# Designing a nanobody against a RelE/ParE family toxin

A phenylalanine is the only aromatic residue in the site considered here, a mostly helical surface with a short strand alongside. It belongs to a RelE/ParE family toxin from a type II toxin-antitoxin system of Maricaulis.

The target sequence: MSRPLVQQKAADADLLAAVDYYVLEAGEPVALRFVEAFGAACNHIAEWPETGSSRFGADLGLPGLRHWRIEGFPYAVFYIAHADQIDIWRVLHLGSDIPAWMIDP

The starting nanobody: QVQLQESGGGLVQPGGSLRLSCAASGSIFTFLIMGWYRQAPGKQRELVAAITSGGSPLYADSVKGRFTISRDNAKNTVYLQMNSLKPEDTAVYYCTALGSEYLRQYWGQGTQVTVSS

Every structure and binding outcome here comes from computation rather than experiment. Residues are numbered sequentially, without an antibody numbering scheme. Each variant is compared with the baseline, the best design so far.

## Isoleucine in place of Leu32 and Leu58

The starting nanobody has no reliable modelled pose, so its contacts are unknown. What happens with isoleucine in place of both its Leu32, in CDR1, and Leu58, in CDR2?

The variant is predicted to bind worse and is dropped. Its pose is also uncertain, leaving no contacts to explain why.

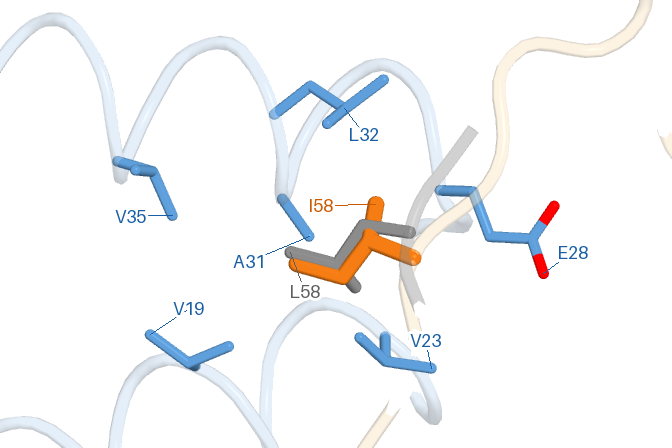
Isoleucine (orange) in place of Leu58 (gray), with the target's Val19, Ala31 and Leu32 among the residues in blue. Here and below, any dashes link polar atoms that lie close in one sampled model; a bond that most other predictions lack is treated as absent in the text.

## Arginine in place of Leu32 and Leu58

Would long, charged arginines suit the same two binder positions?

The pair is expected to reduce affinity. The pose remains unresolved and neither mutation can be singled out; both leucines stay.

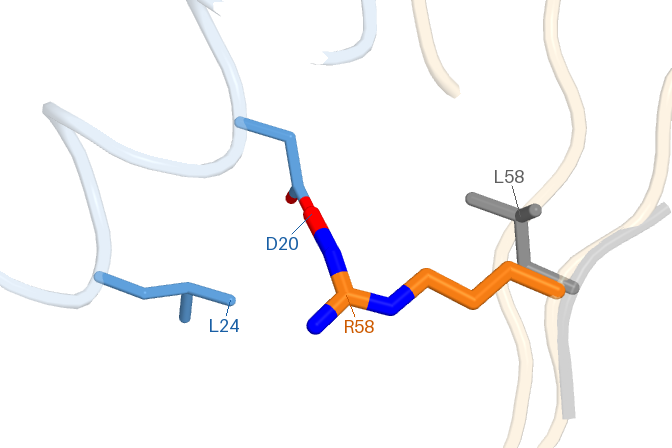
Arginine in place of Leu58 near target Asp20 and Leu24, with the old binder laid onto the new pose.

## Glutamine in place of Ala50

What about larger, polar glutamine in place of Ala50, a CDR2 residue with no established contacts?

This is predicted to be harmful, for reasons the still uncertain pose cannot reveal. Alanine remains.

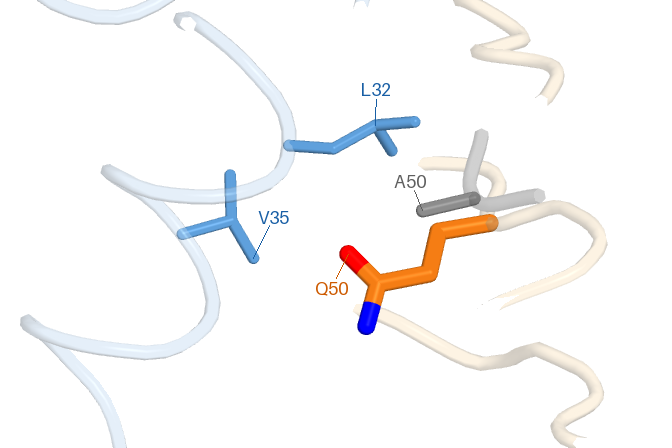
Glutamine in place of Ala50, with target Leu32 and Val35.

## Threonine in place of Ser56

Ser56 in CDR2 likewise has no known partner. Can threonine, just a methyl group larger, make a difference?

It is expected to enhance affinity greatly, and becomes the baseline. A credible pose emerges, with Thr56 hydrogen-bonded to the target's Asp20. Serine has a hydroxyl too, so threonine's branch may help by holding that group in position.

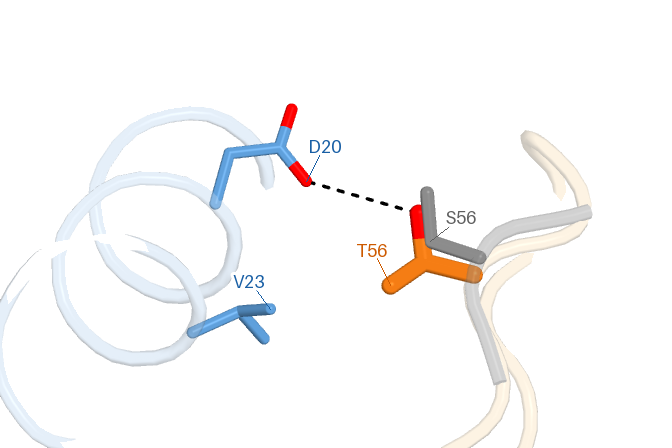
Threonine in place of Ser56, with target Asp20 and Val23.

## Lysine in place of Leu98

Leu98 in CDR3 rests against the target's phenylalanine, Phe38. How does lysine fare there?

The variant is predicted to bind far worse, and the pose becomes unreliable again. Burying a charge against this nonpolar surface is probably costly. Leucine is retained.

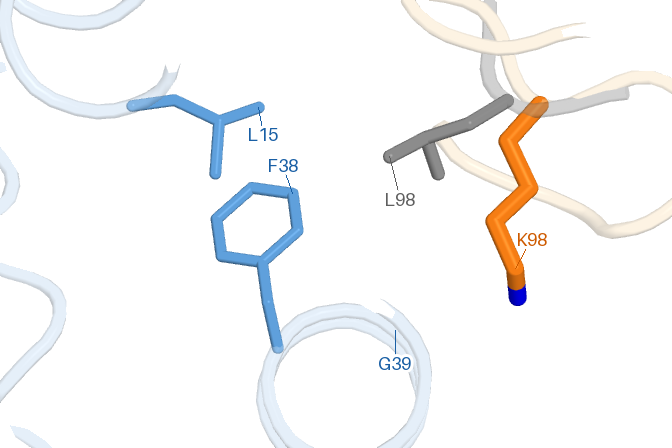
Lysine in place of Leu98, with target Leu15, Phe38 and Gly39.

## Arginine in place of Gly54

Gly54 in CDR2 makes no lasting contact with the target. What does arginine do in its place?

The mutation is predicted to be helpful and joins the baseline. Arg54 lies against the target's Leu16 and forms a salt bridge with Asp20, although the binder's Tyr102 loses contact with target Pro4. A hydrocarbon stem with a positive tip plausibly suits this pairing of leucine and acid.

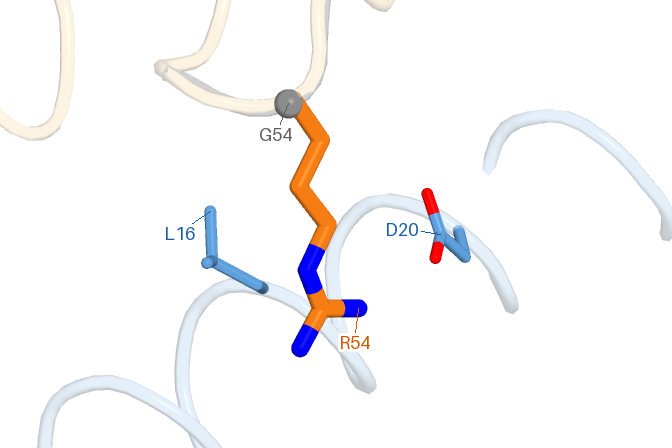
Arginine in place of Gly54, with target Leu16 and Asp20.

## Glycine in place of Glu101

Glu101 in CDR3 grazes the target strand at Leu5, Val6 and Gln7. Does removing its side chain matter?

Glycine is predicted to be harmless but no improvement, so it is not adopted. It merely brushes Leu5, suggesting that the glutamate contributes little.

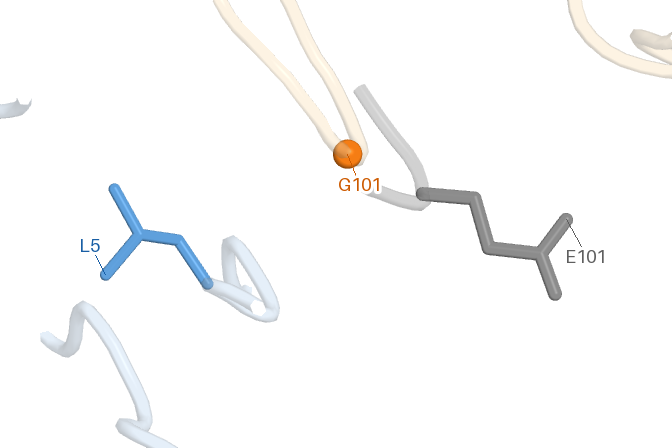
Glycine in place of Glu101 beside target Leu5, with the old binder laid onto the new pose.

## Isoleucine in place of Leu58

The binder's Leu58 now nestles against the target's Val19, Ala31 and Leu32. Can its isomer, introduced alone, do the same job?

A large reduction in affinity is expected, and leucine stays. Ile58 keeps Ala31 and Leu32 but trades Val19 for Val23 and Glu28. Binder Thr56 gains contact with Val23 and a hydrogen bond to Asp20, while framework Tyr37 and Asp61 lose their packing on target Glu36 and Pro29. Branching nearer the backbone seems to shift how the nanobody sits.

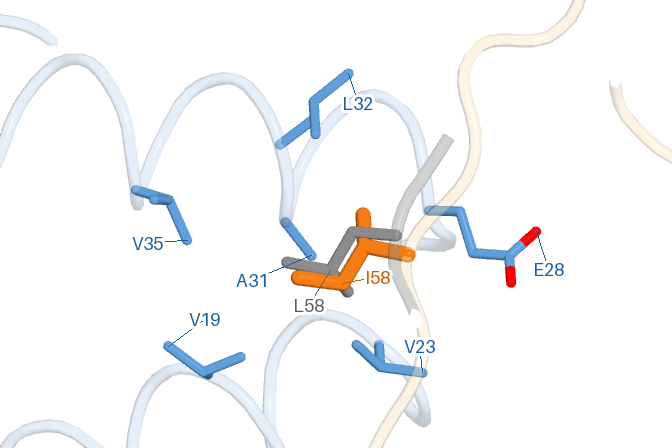
Isoleucine in place of Leu58, with target Val19, Val23, Glu28, Ala31 and Leu32.

## Histidine in place of Tyr59

Tyr59 in CDR2 only skims the target's Glu28, Pro29 and Leu32. What follows from histidine's smaller ring?

The variant is predicted to bind better and takes over as baseline. His59 hydrogen-bonds to Glu28 through both backbone and side chain, probably because its ring offers a donor at a suitable distance from the acid.

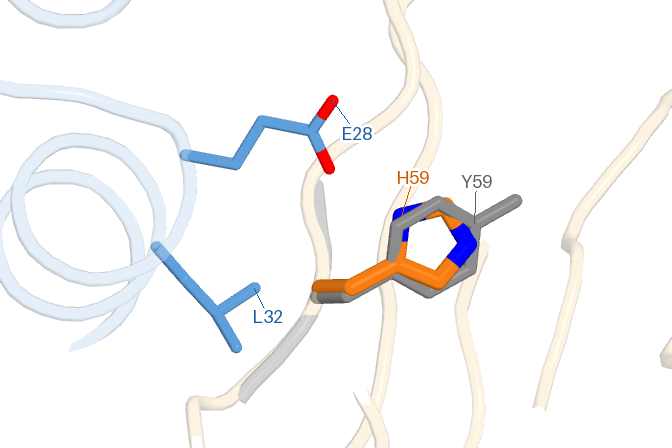
Histidine in place of Tyr59, with target Glu28 and Leu32.

## Isoleucine in place of Leu58, beside His59

Leu58 still touches the target's Val19, Ala31 and Leu32. With histidine next door, how does isoleucine fare?

It is predicted to be harmful and is set aside. Ile58 again swaps Val19 for Val23 and Glu28. Binder Thr52 and Thr56 pick up Val19 and Val23, respectively, but the binder's Leu32 loses its packing on target Leu15 and Leu16. Shape, beyond hydrophobicity, appears to matter here.

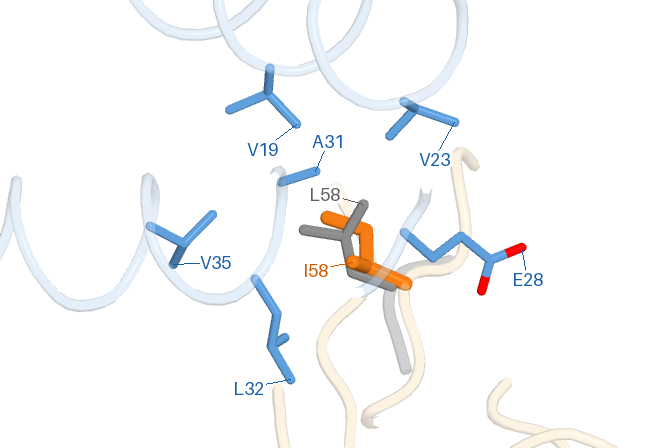
Isoleucine in place of Leu58 on the His59 baseline, with target Val19, Val23, Glu28, Ala31 and Leu32.

## Proline in place of Leu32, histidine in place of Glu101

The binder's Leu32 covers target Asp12, Leu15 and Leu16, while Glu101 now shares a backbone hydrogen bond with Gln7. What do proline at 32 and histidine at 101 do together?

They are expected to reduce affinity, and neither is kept. His101 preserves the backbone bond, whereas Pro32 only grazes Asp12 and Leu16. Lost CDR1 packing is the likelier cause, though the mutations are not tested separately.

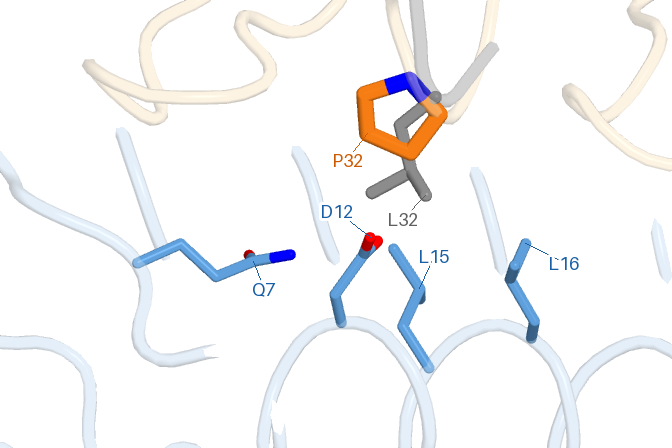
Proline in place of Leu32, with target Gln7, Asp12, Leu15 and Leu16.

## Glutamate in place of Gln105

Gln105 in CDR3 has no consistent target partner. Does a negative charge there count for anything?

Predicted affinity is essentially unchanged, and glutamine stays. Glu105 makes only glancing contact with the target's Asn43, as befits a peripheral position.

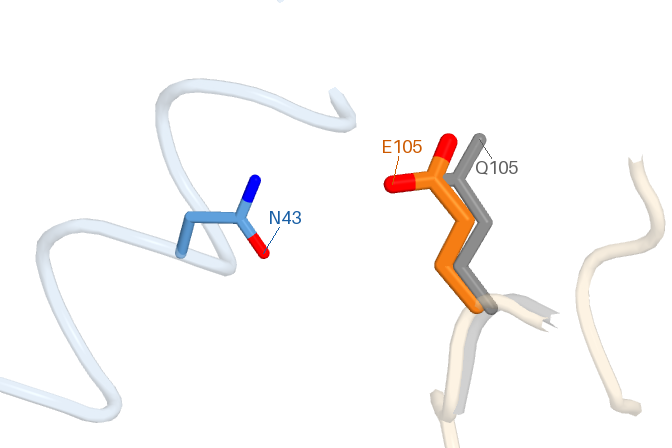
Glutamate in place of Gln105, with target Asn43.

## Serine in place of Gly99, glycine in place of Glu101

In CDR3, Gly99 makes no stable target contact, and Glu101 holds the target's Gln7 backbone to backbone. What comes of serine at 99 with glycine at 101?

The combination is expected to enhance affinity, and both mutations enter the baseline. Ser99 finds no regular partner and Gly101 keeps the same bond, so contacts do not explain the gain. Loop shape may be involved. Glycine alone was neutral, but on an earlier baseline, so neither mutation can claim the credit.

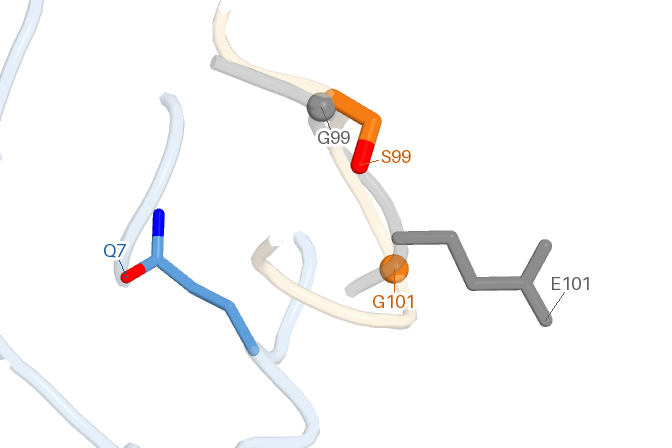
Serine in place of Gly99 and glycine in place of Glu101, with target Gln7.

## Proline in place of His59

His59 is hydrogen-bonded to the target's Glu28. How does proline serve instead?

The variant is predicted to bind worse, so histidine remains. Pro59 simply leans on Glu28, which also gains packing from binder Leu58 and a salt bridge with Lys64. These apparently cannot replace the hydrogen bonds, for which proline has neither a backbone NH nor a polar side chain.

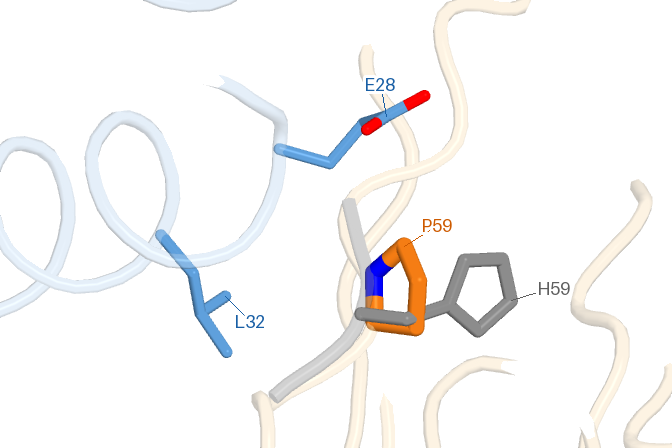
Proline in place of His59, with target Glu28 and Leu32.

## Tyrosine in place of Thr56

Thr56 hydrogen-bonds to the target's Asp20. Can tyrosine's hydroxyl stand in?

The mutation is predicted to be very harmful and is discarded. Tyr56 presses against Asp20 without the hydrogen bond, its ring probably carrying the hydroxyl too far out.

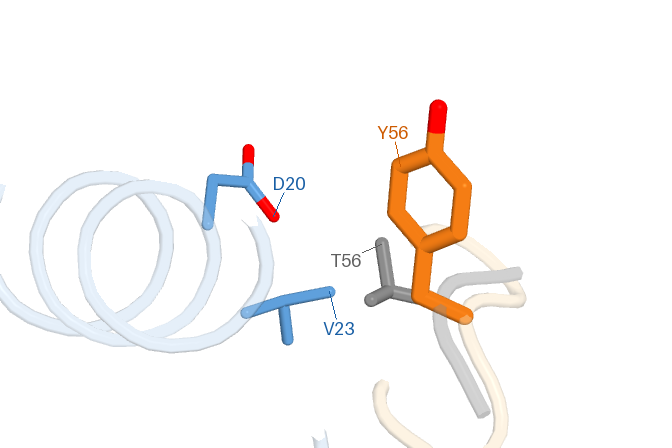
Tyrosine in place of Thr56, with target Asp20 and Val23.

## Lysine in place of Ser53

Ser53 in CDR2 lightly touches the target's Leu16. What does lysine's longer reach bring?

No appreciable change in affinity is expected, and serine stays. Lys53 lies along Leu16 but forms no salt bridge, and the added packing seems worth little.

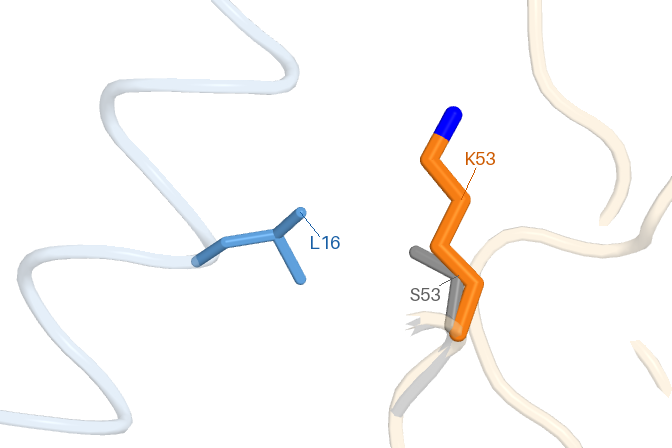
Lysine in place of Ser53, with target Leu16.

## What the target wants

The best design carries Arg54, Thr56, His59, Ser99 and Gly101. It is predicted to bind far better than the start, with a confidently modelled interface.

Its sequence: QVQLQESGGGLVQPGGSLRLSCAASGSIFTFLIMGWYRQAPGKQRELVAAITSRGTPLHADSVKGRFTISRDNAKNTVYLQMNSLKPEDTAVYYCTALSSGYLRQYWGQGTQVTVSS

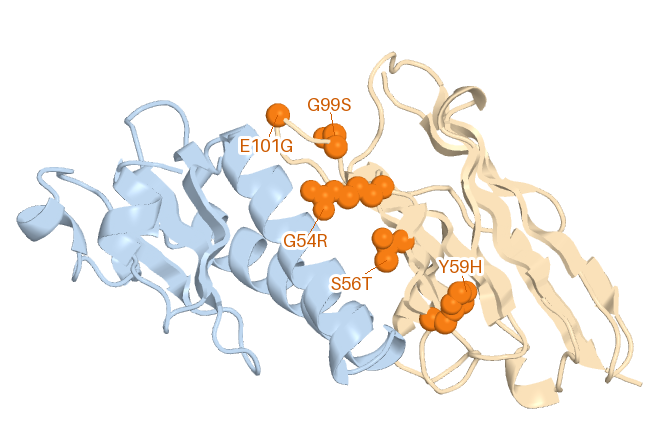
The final complex, with the target pale blue, the binder pale orange and side chains that differ from the start as orange spheres.

The predictions favor compact nonpolar contacts on the target's helices: binder Leu58 on Val19, Ala31 and Leu32, and binder Leu32 on Leu15 and Leu16. For the nearby acids they favor well-placed donors, with Arg54 and Thr56 at Asp20 and His59 at Glu28.

CDR3 meets the target strand through backbone hydrogen bonds, from Gly101 to Gln7 and from Leu103 to Leu5, and position 101 needs no side chain. Leu103 also packs against Phe38 and Cys42, and framework Tyr37 hydrogen-bonds to target Glu36, though neither binder position is varied here.

The predictions argue against lysine at binder position 98, isoleucine at 58, a bulky ring at 56, and proline at 59 or, less certainly, 32. The charges tried at 53 and 105 bring no expected benefit.